A phenylalanine on one helix, next to a leucine and near a valine, gives this site a distinctly greasy patch, with strands and a lysine-bearing loop close by. The target is a polymerase nucleotidyl transferase domain-containing protein from Alphaproteobacteria, and the binder is a nanobody.

Target sequence: MTRDEVVAALRLHAELFTRFGVKGASLFGSVVRDEAKPMSDVDLMVEFLPGQPGGLFRYVELKHALEGVLGRPVDLITKNNIKPRLKERILAECLPVFGDEVCEA

Starting nanobody: EVQLQESGGGLVQAGGSLRLSCAASGSIADYYVPGWYRQAPGKQREVVAVIDDGGITEYVDSVKGRFTISRDNAKNTVYLQMNSLKPEDTAVYYCNVIRNNGGGSEEWGKGTLVTVSS

Backbone model:
């Protein structure tokens, strides 16, 4: 999938983000750079509304639902869990696809 | 890439216990969320238990109080202790790991069969 195809699919299914309490979502990584191979994972960063998604099972459900929408593995990360070594790269490559801006430090 | 191998499945009488093990080919200590899933005949695969890298666990309601997920990071192994087994626990049990901070995807084991006879 190209960057534009991934963005279109996520926007078409934006109700999924609302259902799981996602405040904002952004792509990063090879999809944003248009360097994704046919089997590349889709890197997606999310921020949840307070008290969401409501447990580890809902986090896993969201990941698998996104994979169903895209037909590809999804590397789902939460903004608050970003390891320091990845933060600079993610902010440099961040492309918003839903809701509030999550690319800010 | 991490490879997962389950073991410890088998035939057991109702009320009995089994301990499933999931050996990983490499470190799963940091950034991984291991889990156990099961698929009963004619049903979709369902999540049974997960454990995060901080040790927080969650269980499906039908196994609460009977099953315990744990991990031994020194051995790269995840466990599922299954007590008070019921016939409805009969399924193929799969180990899974999800990397939760970027840099990897989900890995699945091949599964181990658990059969609980009445």
């Amino acid at each position: 999938m190209t960057r534009d195809e991934v963005v279109a699919a996520l926007r078409l299914h934006a109700e999924l983000f609302t259902r799981f309490g996602v405040k904002g979502a952004s792509l990063f990584g090879s999809v944003v750079r248009d360097e994704a191979k046919p089997m590349s994972d889709v890197d997606l960063m999310v921020e949840f509304l307070p008290g969401q998604p409501g447990g580890l099972f809902r986090y896993v459900e969201l990941k698998h639902a996104l994979e169903g929408v895209l037909g590809r593995p999804v590397d789902l990360i939460t903004k608050n869990n970003i390891k320091p070594r990845l933060k600079e790269r993610i902010l440099a490559e961040c492309l918003p696809v839903f809701g509030d801006e999550v690319c800010e430090a | 890439e991490v490879q997962l191998q389950e073991s410890g499945g088998g035939l057991v009488q109702a009320g009995g216990s089994l301990r499933l093990s999931c050996a990983a080919s490499g470190s799963i200590a940091d950034y991984y969320v291991p889990g156990w899933y099961r698929q009963a005949p004619g049903k979709q695969r369902e999540v049974v238990a997960v454990i995060d890298d901080g040790g927080i666990t969650e269980y499906v309601d039908s196994v609460k109080g009977r099953f315990t997920i744990s991990r031994d990071n020194a051995k790269n192994t995840v466990y599922l202790q299954m007590n008070s087994l019921k016939p409805e626990d009969t399924a193929v049990y799969y180990c899974n790991v999800i990397r939760n901070n970027g840099g990897g995807s989900e890995e699945w084991g091949k599964g181990t069969l658990v059969t609980v006879s009445s």

The structures are predicted, and every outcome comes from comparing computed interface scores, not from measurement. Numbering runs sequentially along each chain, without an antibody scheme. Changes are always to the binder, and the starting design is the first running best.

## Candidate 1: positions 100 and 101

In CDR3, aspartate goes in place of Asn100 and leucine in place of Asn101. Asn100 grazes target Tyr59, Leu76, Ile77 and Asn81, while Asn101 rests against target Lys83. The candidate is inferior by the score and has no reliable pose. The added charge or the lost amides could be responsible.

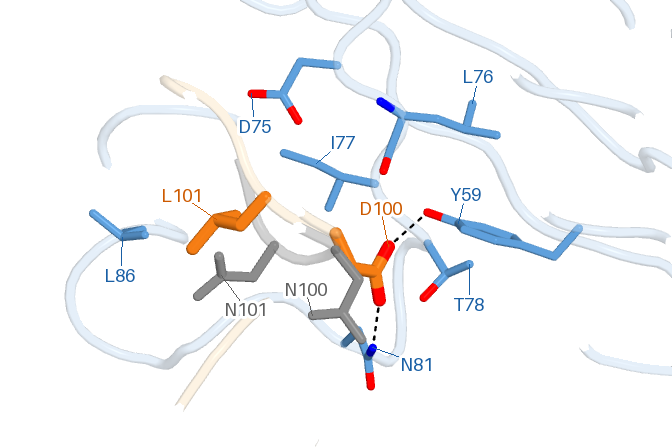
Asp100 and Leu101 near target Ile77, Asn81 and Leu86, with old side chains gray, new ones orange and target residues blue. Here and below, any dashes link polar atoms that lie close in one sampled model; the text goes by what most predictions agree on, which may be fewer bonds.

## Candidate 2: positions 58 and 101

Here we have methionine in place of Glu58 and threonine in place of Asn101, the neighbor of target Lys83. Glu58, in CDR2, hydrogen-bonds to the backbone of target Leu56 and Phe57. By the score the pair is inferior, and its placement is uncertain. Methionine cannot replace those carboxylate bonds, though threonine may share the blame.

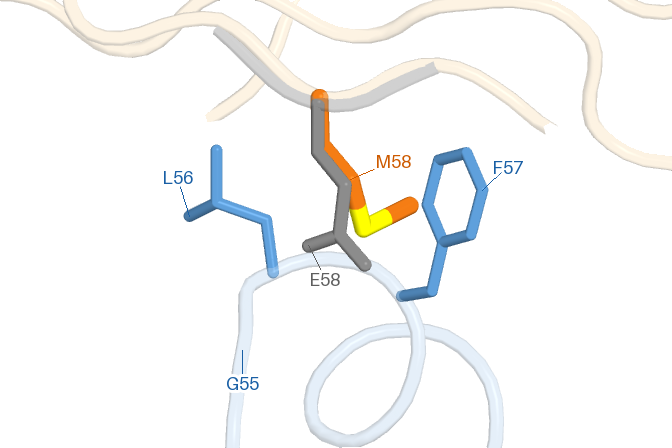
Methionine in place of Glu58, overlaid beside target Gly55, Leu56 and Phe57.

## Candidate 3: position 59

The change is lysine in place of the binder's Tyr59, a CDR2 residue that only brushes target Phe57. The score is essentially level. Lysine stays just as peripheral, which probably explains the tolerance, although a few contacts shift elsewhere.

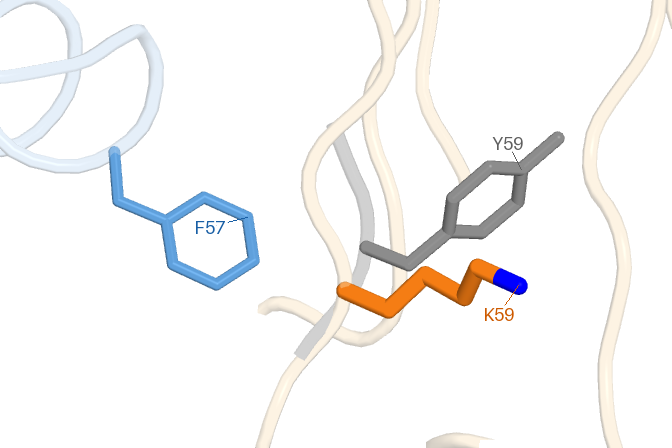
Lysine in place of binder Tyr59, near target Phe57.

## Candidate 4: positions 50 and 105

This candidate has serine in place of Val50 and aspartate in place of Ser105. Val50, in CDR2, lies against target Leu56 and Phe57; Ser105, in CDR3, skims target Asp41, Pro73 and Asp75. It is far inferior by the score, with no dependable pose. Serine may be too small to cover the greasy patch, and aspartate may be repelled by the target's acids. The two effects cannot be separated.

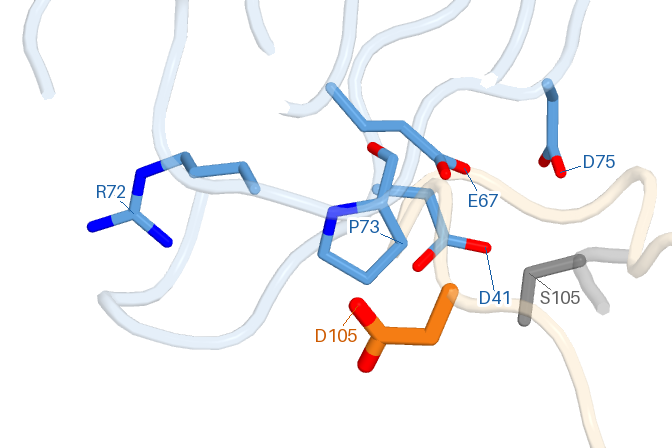
Aspartate in place of Ser105, overlaid near target Asp41, Glu67 and Asp75.

## Candidate 5: position 31

Next is tryptophan in place of Tyr31, which leans on target Lys83 from CDR1. The result is about even by the score. The larger ring finds no lasting contact, while binder Tyr32 picks up target Tyr59 and binder Glu106 loses its packing against target Lys63.

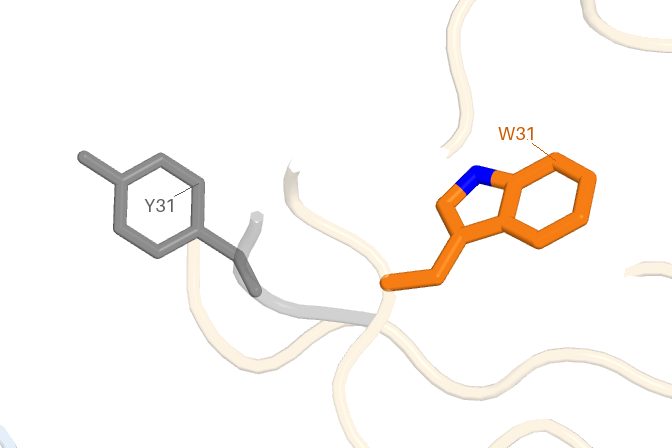
Tryptophan in place of Tyr31, with no target residue close enough to draw.

## Candidate 6: position 31

Phenylalanine in place of Tyr31 takes the hydroxyl off the ring beside target Lys83. The score hardly moves. Again the new ring has no steady partner and binder Tyr32 meets target Tyr59, suggesting that the contact at 31 is dispensable.

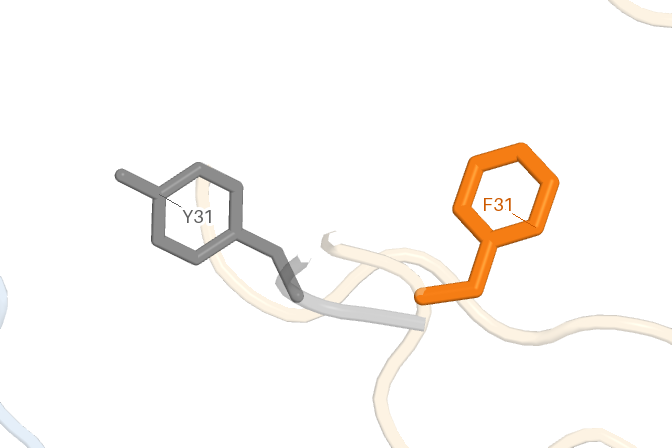
Phenylalanine in place of Tyr31, with no target residue within drawing range.

## Candidate 7: position 101

Isoleucine goes in place of Asn101, which touches target Lys83. This proves inferior by the score, and the pose becomes unreliable. With only one change, the loss belongs to position 101. A branched hydrocarbon may sit poorly among the polar groups of this target loop.

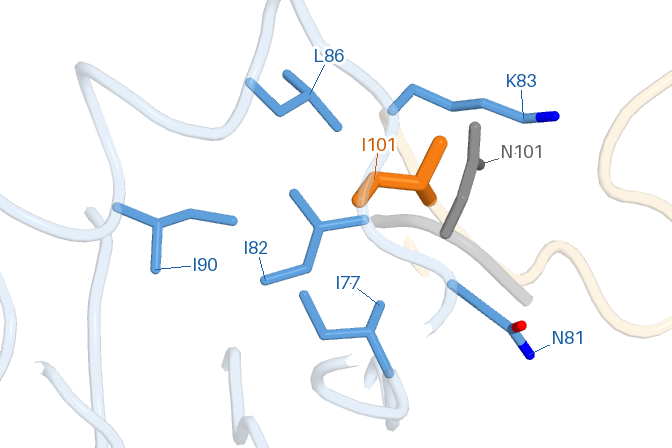
Isoleucine in place of Asn101, overlaid near target Ile77, Asn81, Lys83 and Leu86.

## Candidate 8: position 33

Now comes leucine in place of Val33, a CDR1 residue with no consistent target contact. The candidate is superior by the score and becomes the running best. Leu33 reaches target Leu56, so one extra carbon plausibly extends the hydrophobic seal. Binder Tyr32 also meets target Tyr59 and the binder's Gly104 backbone bonds to target Asp41, while binder Tyr31 leaves target Lys83.

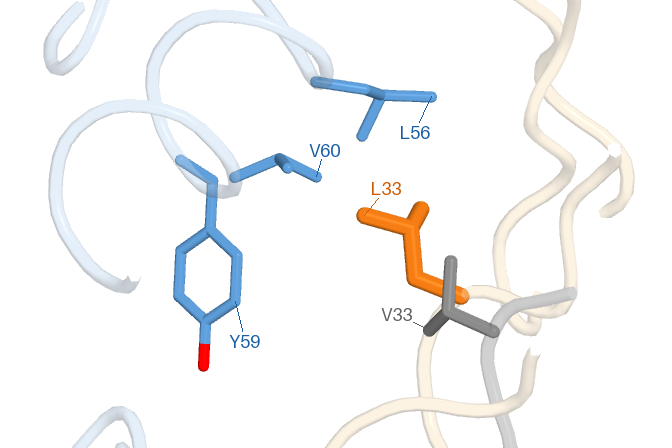
Leucine in place of Val33, beside target Leu56, Tyr59 and Val60.

## Candidate 9: positions 30 and 105

The changes are tyrosine in place of Asp30, at the fringe of target Lys83 and Arg85, and glycine in place of Ser105, whose backbone now bonds to target Asp41. The score shows no real difference, and neither is kept. Tyr30 remains marginal, and glycine preserves the bond, which needs no side chain.

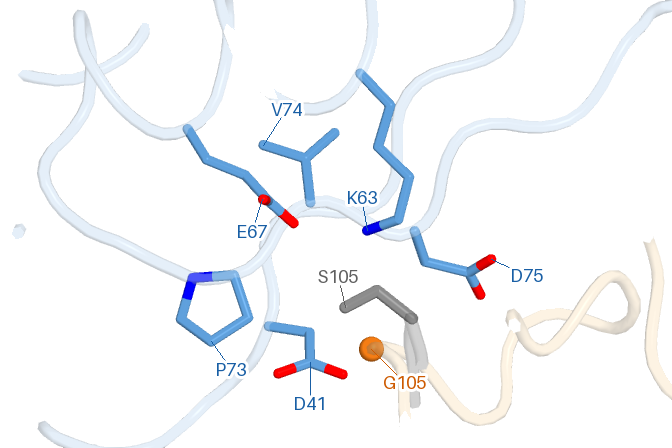
Glycine in place of Ser105, near target Asp41, Pro73 and Asp75.

## Candidate 10: positions 50 and 105

Glutamine in place of Val50, over target Leu56 and Phe57, comes with glycine in place of Ser105, the partner of target Asp41. By the score this pair is superior, and both changes carry forward. Gln50 covers the same two residues, presumably with its methylenes, while Gly105 has no steady contact. Glycine's showing in candidate 9 hints that glutamine matters more, but neither is tested alone.

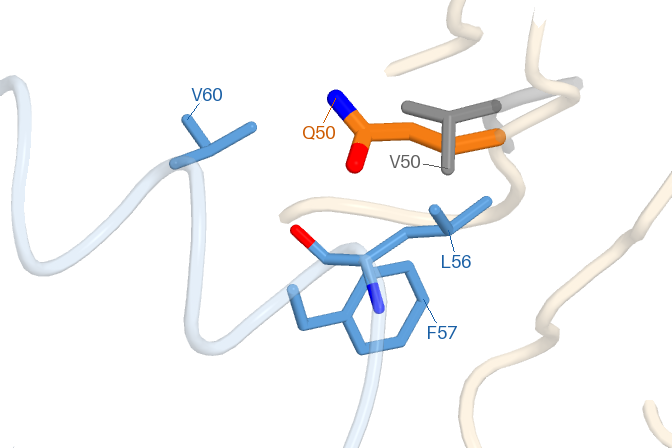
Glutamine in place of Val50, against target Leu56, Phe57 and Val60.

## Candidate 11: position 51

In CDR2 we have leucine in place of Ile51, which makes only glancing contact with target Leu56. The two designs are on a par by the score. Leucine comes no closer, so rearranging the branch seems to offer the target nothing.

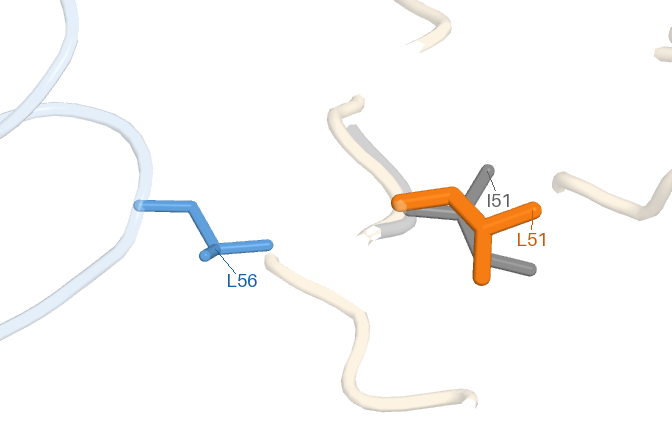
Leucine in place of Ile51, near target Leu56.

## Candidate 12: position 99

Lysine goes in place of Arg99, a CDR3 residue at the edge of target Asp75. The score is much the same. Lysine keeps both the charge and the faint contact, and neither side chain forms a salt bridge there.

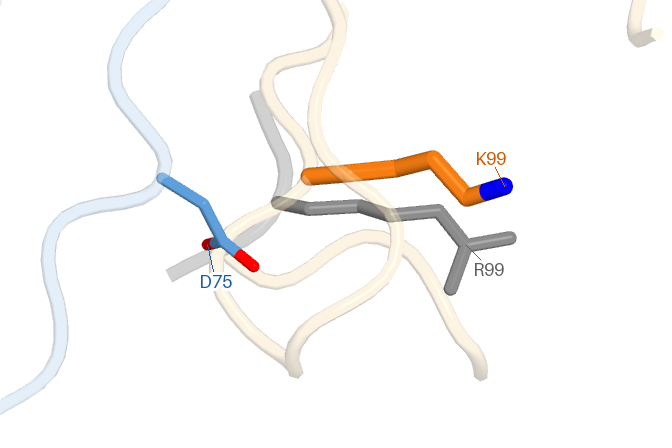
Lysine in place of Arg99, near target Asp75.

## Candidate 13: position 101

The change is glutamine in place of Asn101, which in the running best hydrogen-bonds to the backbone of target Asn81. Glutamine is superior by the score and is retained. Its side chain bonds to the backbone of target Asn81 and Lys83 and nestles against Ile77, Ile82, Lys83 and Leu86, while its own backbone bonds to target Asp75 and Lys83. The extra methylene apparently adds reach without sacrificing the polar tip.

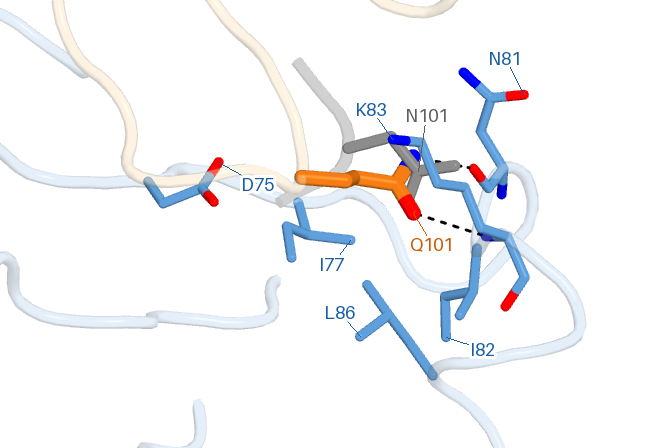
Glutamine in place of Asn101, among target Ile77, Asn81, Ile82, Lys83 and Leu86.

## Candidate 14: positions 34 and 101

This one combines valine in place of Pro34, which has no regular target contact, with aspartate in place of Gln101, giving up that network around target Lys83. It comes out superior by the score and takes over as the running best.

Val34 still has no steady partner, and Asp101 keeps only packing and a backbone-to-backbone bond with target Lys83. Binder Asn100, however, trades its bond to target Leu76 for a backbone pairing with Thr78 and a bond to Asn81. CDR3 may be better seated, or valine may alter how CDR1 is supported; neither change can claim the gain alone.

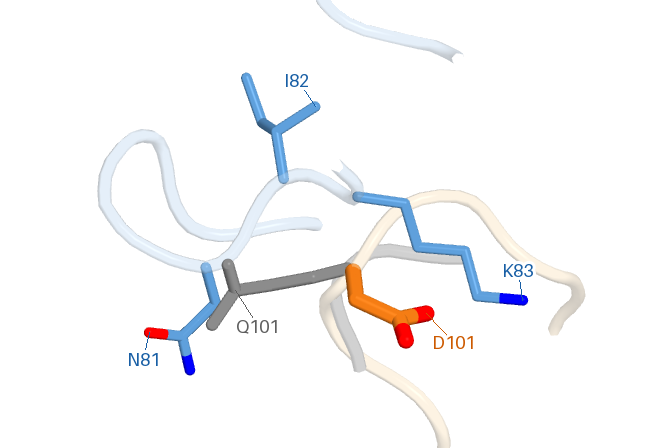
Aspartate in place of Gln101, beside target Asn81, Ile82 and Lys83.

## Candidate 15: position 32

Here aspartate stands in place of Tyr32, whose ring lies against target Tyr59. The score marks it as inferior. Asp32 hydrogen-bonds to target Asn81, and binder Leu33 and Asn100 take up contact with target Tyr59, but binder Ile98 loses target Val60. The new bond probably cannot repay the lost aromatic packing.

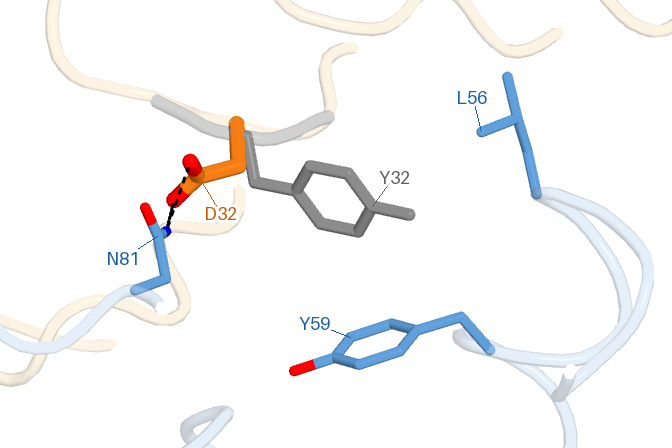
Aspartate in place of Tyr32, near target Leu56, Tyr59 and Asn81.

## Candidate 16: position 103

Isoleucine goes in place of Gly103, a CDR3 residue just within reach of target Lys83 and Leu86. By the score it is a tie, so glycine stays. Ile103 settles against target Lys83, and binder Asp30 gains a salt bridge to that lysine. The contacts do not explain why these additions bring no gain.

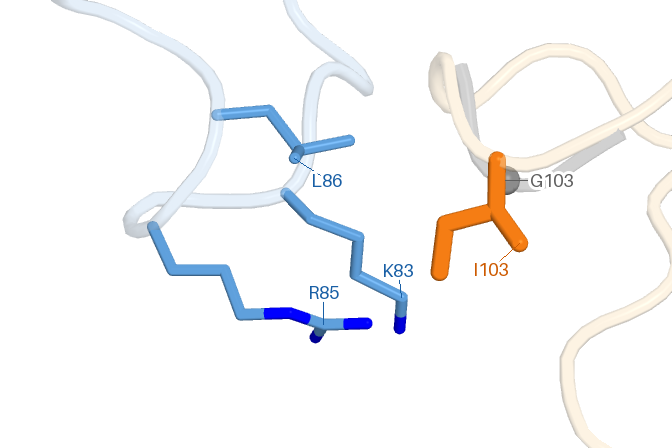
Isoleucine in place of Gly103, near target Lys83, Arg85 and Leu86.

## Candidate 17: position 101

Phenylalanine in place of Asp101 replaces a residue that touches target Lys83 and pairs with its backbone. This candidate is inferior by the score. The ring finds target Ile77 and Leu86, but the Lys83 pairing goes, as do binder Asn100's bonds to target Thr78 and Asn81. Hydrophobic contact seems to come at the cost of the loop's hydrogen bonds.

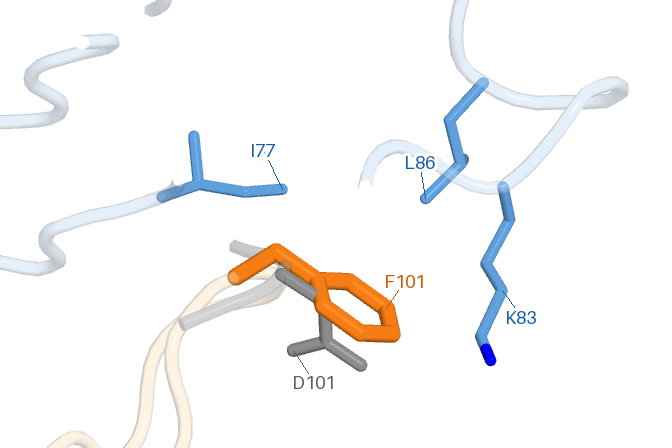
Phenylalanine in place of Asp101, beside target Ile77, Lys83 and Leu86.

## What the target wants

The best design overall is candidate 14, carrying Leu33, Val34, Gln50, Asp101 and Gly105. It is far superior to the start by the score, and its interface is confidently predicted.

Final nanobody: EVQLQESGGGLVQAGGSLRLSCAASGSIADYYLVGWYRQAPGKQREVVAQIDDGGITEYVDSVKGRFTISRDNAKNTVYLQMNSLKPEDTAVYYCNVIRNDGGGGEEWGKGTLVTVSS

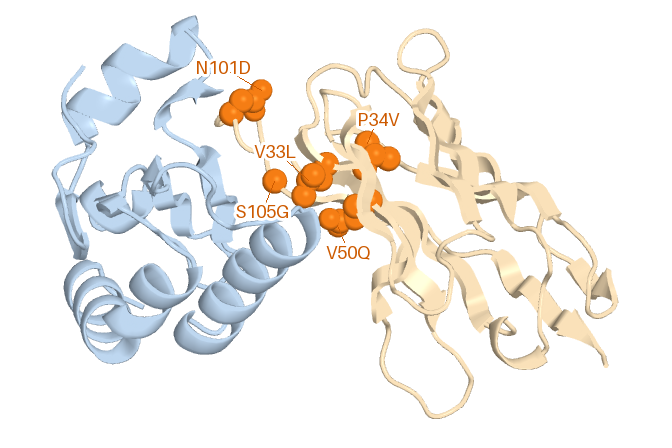
The final complex, with the target pale blue, the binder pale orange and side chains that differ from the start as orange spheres.

The predictions favor broad cover of target Leu56 and Phe57, supplied by binder Leu33, Val47, Gln50 and Asp52, with Glu58 bonding to the backbone there. Position 33 benefits from leucine's reach, and position 50 accepts a polar residue long enough to pack. Further along the helix, they favor the binder's Tyr32 ring against target Tyr59, and keep binder Ile98 against target Val60 and Lys63, with binder Glu106 salt-bridged to that lysine.

Around target Thr78, Asn81 and Lys83, the modelled preference is for hydrogen bonding, through binder Asn100 and an amide or carboxylate at 101. The predictions argue against isoleucine or phenylalanine at 101 and aspartate at 32. Removing Glu58, shrinking position 50 and adding an acid at 100 or 105 are also suspect, though each appears only alongside another change. Binder positions 31, 51, 59, 99 and 103 look indifferent to the substitutions tried.